Client: What are we starting from?

Consultant: A 94-residue minibinder and its target, a HicA family toxin from a type II toxin-antitoxin system in Myxococcota. All structures here are computed, and every effect on binding comes from calculation rather than experiment.

Client: The target sequence is: MTKKAKLLASIRNNPKDVRFDELVTVLEAVGFVRVRQSGSHAIYQHANHPLELVNLQATKDGKAKPYQVSQVIAVLDRCKLEL

The starting binder is: DKEFAREMKEAMLRTIKNMRNYGLDGARENYPIFMLLIDILEKRGGGISKEFDDLLAELRKAAESKDFGDEDYYDKLEKLVKKAMDAYFKAASQ

The predicted pose of the binder on its target:
Amino acid sequence: MTKKAKLLASIRNNPKDVRFDELVTVLEAVGFVRVRQSGSHAIYQHANHPLELVNLQATKDGKAKPYQVSQVIAVLDRCKLEL
Amino acid sequence: DKEFAREMKEAMLRTIKNMRNYGLDGARENYPIFMLLIDILEKRGGGISKEFDDLLAELRKAAESKDFGDEDYYDKLEKLVKKAMDAYFKAASQ
């Protein structure tokens, strides 16, 4: 199991204790690329799933909000993206 | 084009659900996604039929009201998405 696969597994196991940069790391690791940036908001798109857009707003405390984690997990599952 | 129509309809309806169900922060976070989907749809399908073009313009106008706390706002968006994508599918199937 790779370092990033272990990170994703950790996020799934404890979704309430996730750092924002960890969430972005996993999102990028499965192939999402930042396609738009507006202040603290970044929109991510995957070439093989171009309509599965994810917007993440950076947090002041560096902790991902529960709905951000939930949305990322849901998009990974819907797209069947693995590490 | 039939695959695109189905996928776009699903993506738009899911984004509306996310705007509705995750409080004001969720609405604000998902609104730019919804507007980008409208832009993609216009780029791909603009001019395919007058019916579609009119419905897409109405959908964009309705979305821009940003009445995130109003259930009628979301109901209207869902109705317009369904109508616009039905019009798109009909035109693309000819």

How do they fit together?

Consultant: The binder's second helix lays Ile33, Leu36, Leu37 and Ile40 across a largely hydrophobic patch that includes the target's Ile43 and loop residues Leu51 and Leu53. Earlier in that helix, Glu29 hydrogen-bonds to the target's Asn55, Gln57 and Tyr67, and Asp25 forms a salt bridge with its Lys65. From the first helix, Phe4 and Met8 rest on the target's Leu51, Tyr22 on its Tyr67, and Arg14 pairs with its Glu52.

Client: Each step mutates the parent, the best design so far. What do R14Y and N30Q, one in each helix, do?

Consultant: The pair is predicted to bind worse. Tyr14 hydrogen-bonds to the target's Arg78 and removes a like-charge pairing there, but gives up the salt bridge to Glu52. Position 30 only grazes the target's Gln71 either way. The binder's Asp39 gains a salt bridge to the target's Arg36, while Phe4, Tyr22 and Asp25 each lose a contact. Neither mutation can be singled out.

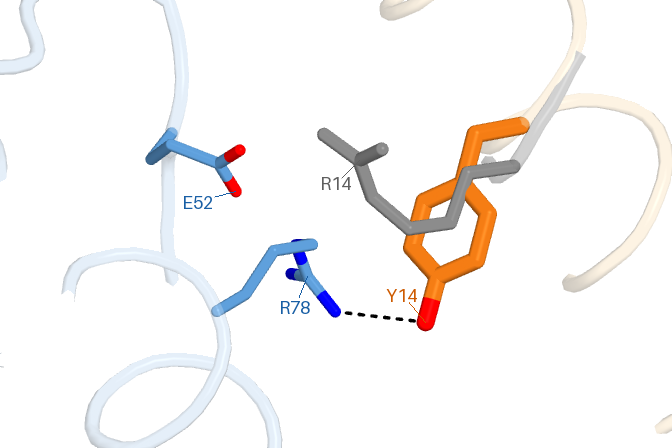
R14Y near the target's Glu52 and Arg78, with the old side chain gray, the new one orange and target residues blue. Each close-up shows one of several predicted models, with close polar atoms joined by dashes; the text follows the consensus of the predictions, so the two can differ.

Client: What about F4I in the first helix with E29F in the second?

Consultant: This is expected to be a weaker binder. Ile4 hardly reaches the target's Leu51, where the larger Phe4 packs. Phe29 keeps the backbone hydrogen bond to the target's Asn55 and lies against Gln57, Tyr67 and Gln68, but cannot make glutamate's side-chain hydrogen bonds. The binder's Asp25 also loses its salt bridge. Either mutation could be responsible.

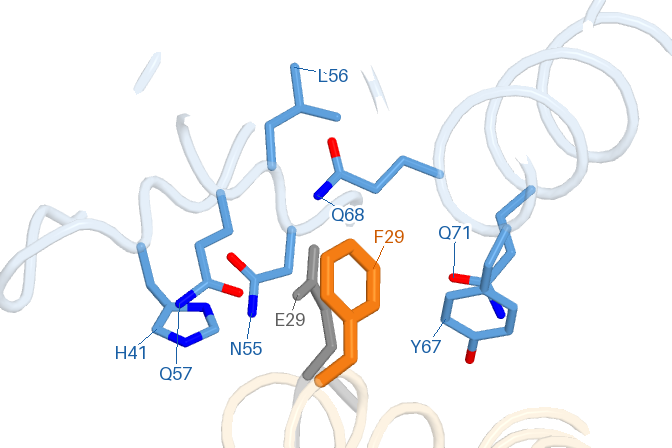
E29F among the target's Asn55, Gln57, Tyr67 and Gln68.

Client: And I33N, in the middle of the second helix?

Consultant: Predicted binding is reduced. Ile33 packs on the target's Leu53, Val54 and Asn55, whereas Asn33 holds only Leu53. A polar amide probably fills this spot less well than a branched hydrocarbon.

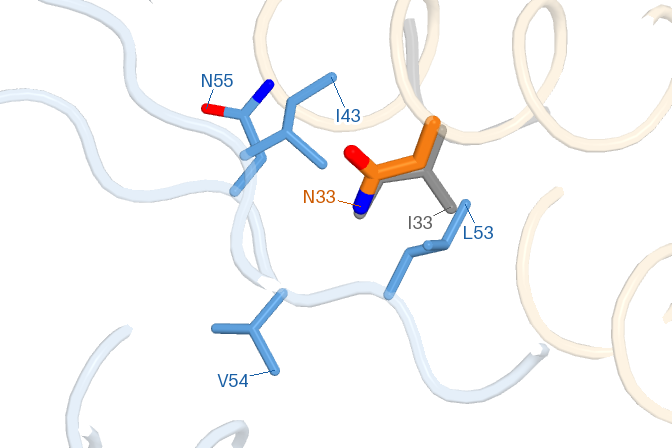
I33N beside the target's Leu53, Val54 and Asn55.

Client: How does L37M fare, a turn further along?

Consultant: It is predicted to bind worse. Leu37 spans the target's Leu51 and Leu53, but Met37 keeps only Leu53, and the binder's Ile40 also leaves Leu51. A new contact between Glu29 and the target's Leu56 evidently doesn't compensate. Methionine is hydrophobic too, so leucine's shape seems to matter.

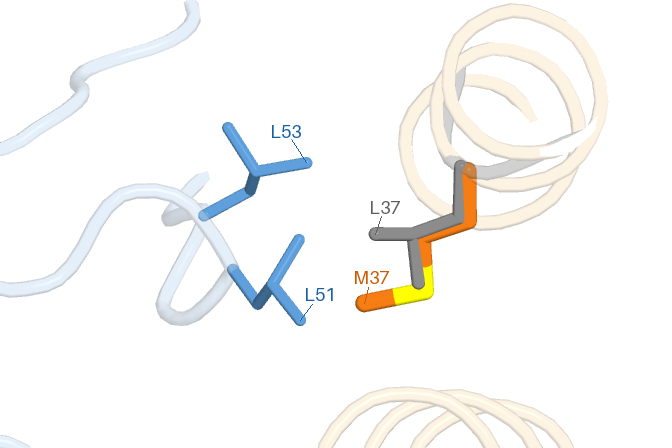
L37M with the target's Leu51 and Leu53.

Client: Suppose R14Y is combined with D25L, early in the second helix?

Consultant: Predicted binding is greatly reduced. Tyr14 again trades the salt bridge with the target's Glu52 for a hydrogen bond to Arg78, and the binder's Asp39 again pairs with the target's Arg36. Uncharged Leu25 loses the salt bridge to the target's Lys65 and only brushes Tyr67. Removing charge pairs at both sites is a plausible cause, though their shares are unknown.

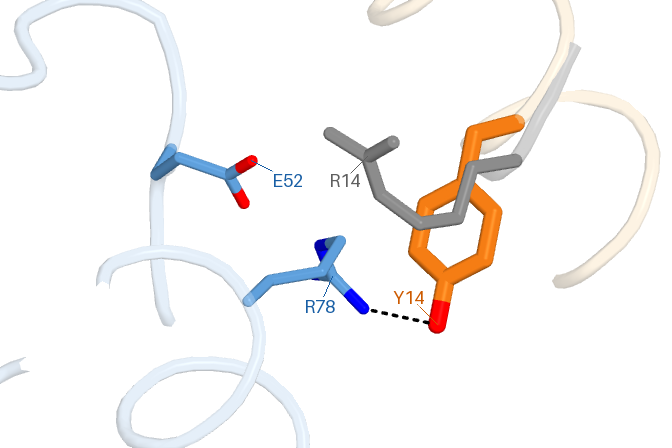
R14Y alongside the target's Glu52 and Arg78.

Client: What happens with P32A, also in the second helix?

Consultant: It is expected to be a stronger binder and becomes the parent. Proline and alanine both make only glancing contact with the target's Ile43 and Asn55, so local contacts don't explain it. The binder's Tyr22 does gain packing on the target's Gln71. Proline lacks the backbone NH that a helix uses for hydrogen bonding, so alanine may let this helix sit better.

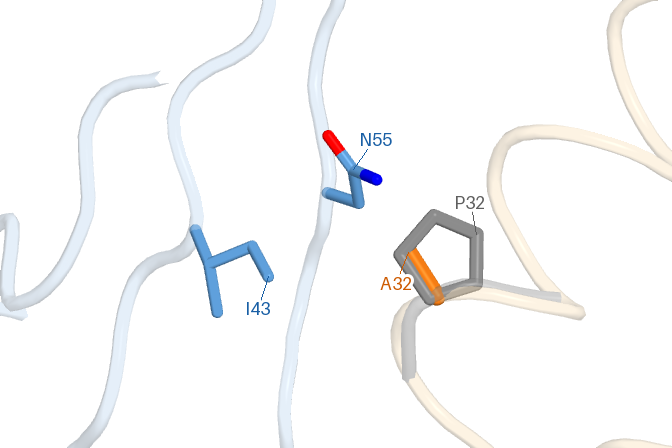
P32A near the target's Ile43 and Asn55.

Client: With Ala32 in place, what does M8W do in the first helix?

Consultant: Predicted binding is essentially unchanged, so Met8 stays. Both side chains pack on the target's Leu51, and the larger ring finds no new partner. Elsewhere, the binder's Glu29 gains polar contacts with the target's Lys65 and Gln68, while Tyr22 slips off Gln71.

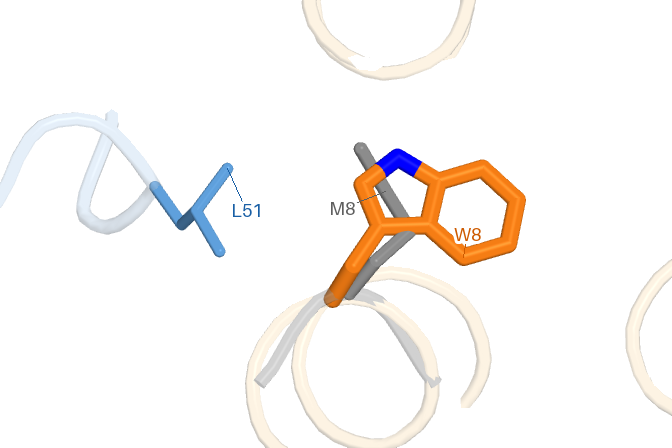
M8W next to the target's Leu51.

Client: And D25W with E29T, a helical turn apart?

Consultant: Together they are predicted to bind worse. Trp25 covers the target's Gln57, Lys65 and Tyr67 and hydrogen-bonds to Tyr67, but forfeits the salt bridge. Thr29 keeps its hold on the target's Asn55 while losing His41, Gln57 and Tyr67, and the binder's Tyr22 leaves Gln71. The added aromatic surface apparently fails to offset these losses.

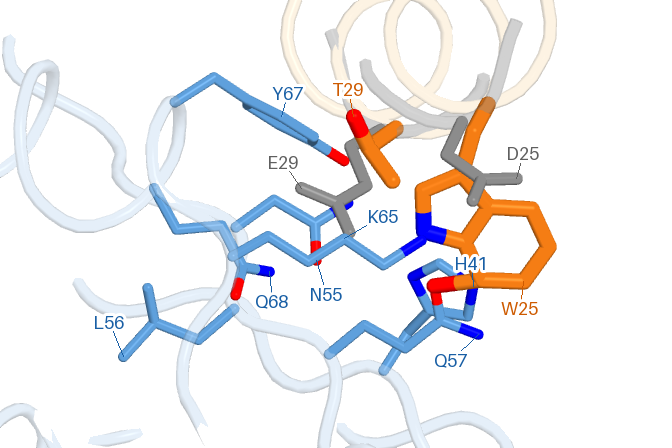
D25W and E29T facing the target's His41, Asn55, Gln57, Lys65 and Tyr67.

Client: What does I33F give?

Consultant: A design expected to be a much weaker binder, with a shifted pose. Phe33 leaves the target's Val54 and Asn55 and lands on Leu51, Glu52 and Leu53. The binder's Glu29 now meets the target's Ile43, but Phe4, Tyr22 and Asp25 all lose contacts. The ring is probably too bulky for isoleucine's place. Taken with I33N, this suggests that both size and hydrophobicity count here.

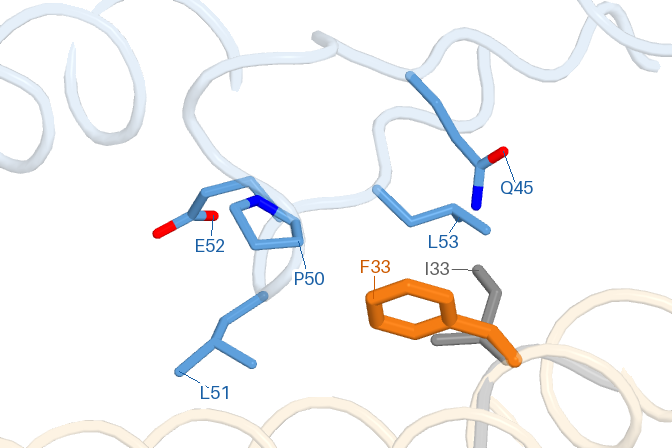
I33F by the target's Leu51, Glu52 and Leu53, with the old binder laid onto the new pose.

Client: How about E29D by itself?

Consultant: Predicted binding stays about level, and the parent is kept. The shorter Asp29 loses the hydrogen bond to the backbone of the target's Gln57, but hydrogen-bonds to His41, Tyr67 and Gln68 and retains the backbone bond with Asn55. This polar area seems to offer alternative partners, so glutamate's length is dispensable.

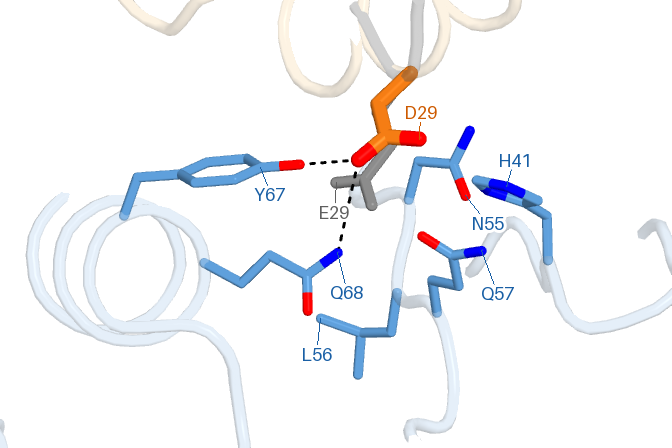
E29D with the target's His41, Asn55, Gln57, Tyr67 and Gln68.

Client: What comes of E7K in the first helix plus L36M in the second?

Consultant: Predicted binding is improved, and both mutations carry forward. In the parent, Leu36 packs only on the target's Leu53. The longer, flexible Met36 also reaches its Arg36 and Ile43, contacts that leucine makes in the starting design. Position 7 stays at the fringe of the target's Leu51. The binder's Glu29 gains bonds to the target's Lys65 and Gln68, while Tyr22 loses Gln71. Methionine's reach is the more visible explanation, but the charge reversal at position 7 may contribute.

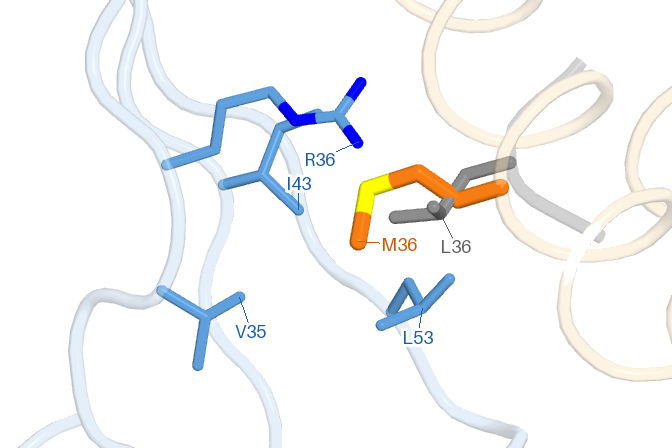
L36M against the target's Arg36, Ile43 and Leu53.

Client: And L37R on that parent?

Consultant: It is predicted to bind far worse. Arg37 still packs on the target's Leu53, but exchanges packing on Leu51 for a hydrogen bond to its backbone. The binder's Ile40 loses Leu51, as it does with Met37, and a new salt bridge from Asp39 to the target's Arg36 doesn't rescue the design. Disturbed packing is the likely shared problem, with a charge beside hydrophobic residues perhaps adding to the cost.

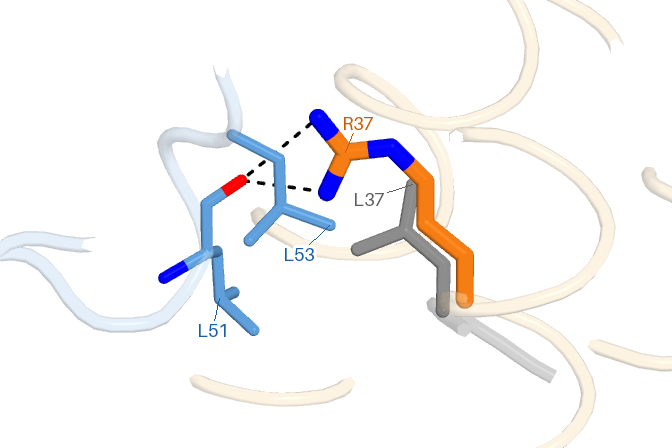
L37R beside the target's Leu51 and Leu53.

Client: What about N18Y in the first helix together with E29N?

Consultant: This design is predicted to bind better and takes over as the parent. Asn18 scarcely meets the target's Gln71, whereas the larger Tyr18 packs on it. Asn29 gives up glutamate's salt bridge to the target's Lys65, its hydrogen bonds to Tyr67 and Gln68, and its packing on His41. It keeps its other packing and its backbone bond with Asn55, and adds a hydrogen bond to that residue's backbone, for which an amide is well suited. The binder's Tyr22 regains Gln71, and Asp25 hydrogen-bonds to Tyr67. The gain belongs to the pair, since neither mutation appears alone.

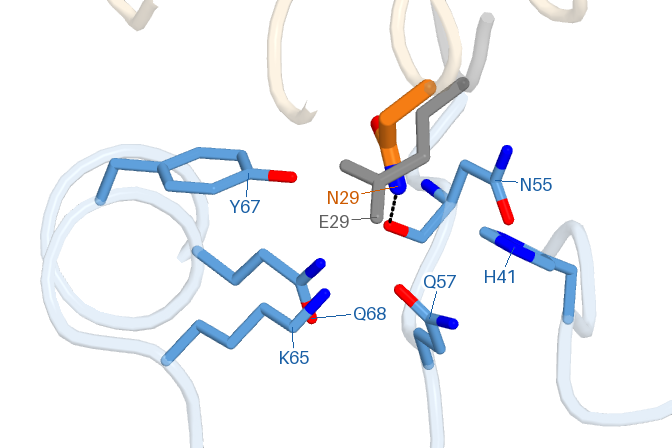
E29N among the target's His41, Asn55, Lys65, Tyr67 and Gln68.

Client: What does Y22D do, further along the first helix?

Consultant: It leaves predicted binding much the same, and Tyr22 stays. Tyrosine packs on the target's Tyr67 and Gln71. Asp22 still packs on Tyr67 and hydrogen-bonds to Gln71, apparently an even exchange.

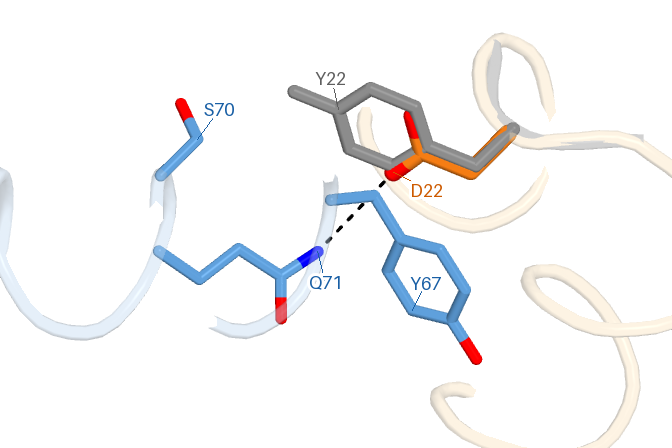
Y22D near the target's Tyr67, Ser70 and Gln71.

Client: And Y22N with I48A, in a binder loop?

Consultant: Predicted binding is about unchanged, so the parent stands. Asn22 keeps the target's Tyr67 but loses Gln71, and position 48 has no consistent target contact before or after. With Tyr18 present, position 22 seems not to need a ring.

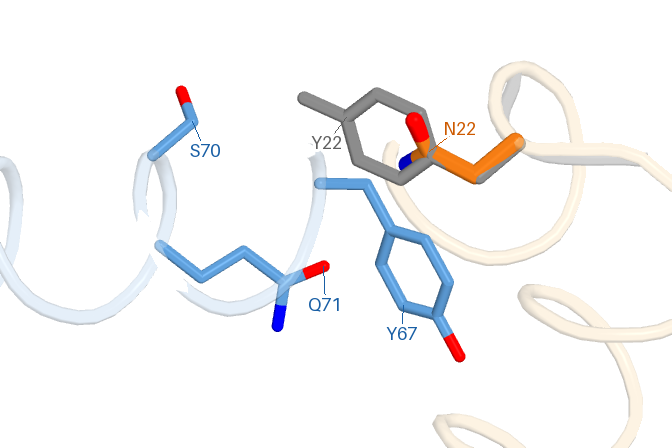
Y22N by the target's Tyr67, Ser70 and Gln71.

Client: What is the effect of D25E with L37M?

Consultant: The result is expected to be a far weaker binder. Glu25 keeps the salt bridge and packs on the target's Lys65, but loses the hydrogen bond to Tyr67. Met37 makes only slight contact with the target's Leu51 and Leu53, and the binder's Ile40 again leaves Leu51. L37M alone reduces predicted binding in an earlier parent, so it probably contributes, while the share of D25E is uncertain.

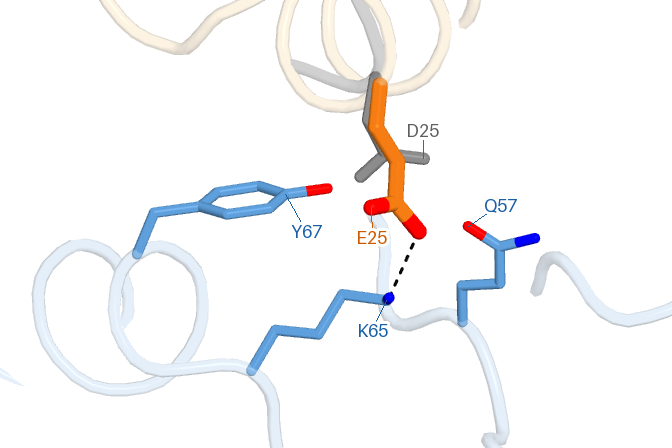
D25E with the target's Gln57, Lys65 and Tyr67.

Client: Which design is best overall?

Consultant: The one carrying E7K, N18Y, E29N, P32A and L36M. It is predicted to bind far better than the start, and its interface is modelled with confidence. Its sequence is: DKEFARKMKEAMLRTIKYMRNYGLDGARNNYAIFMMLIDILEKRGGGISKEFDDLLAELRKAAESKDFGDEDYYDKLEKLVKKAMDAYFKAASQ

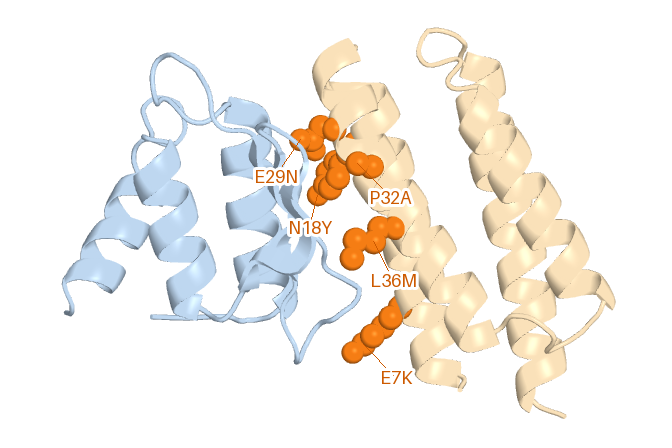
The whole final complex, with the target pale blue, the binder pale orange and side chains that differ from the start as orange spheres.

Client: So what does this target want from a binder?

Consultant: The predictions favor closely fitted aliphatic side chains on the target's Leu51 and Leu53 patch and the adjoining strand. The clearest preferences are the binder's Ile33 and Leu37, supported by Phe4, Met8 and Ile40, with alanine over proline at position 32. Avoid asparagine or phenylalanine at 33, and methionine or arginine at 37.

Around the target's Asn55, Lys65 and Tyr67, they favor polar partners: Asp25, and asparagine or an acidic residue at 29. Arg14 opposite the target's Glu52 looks worth keeping, as do Met36 reaching its Ile43 and Tyr18 on its Gln71, although the evidence at 14, 18, 25 and 36, and for Asn29, comes only from paired mutations. Positions 8 and 22 appear tolerant, leaving room for variation.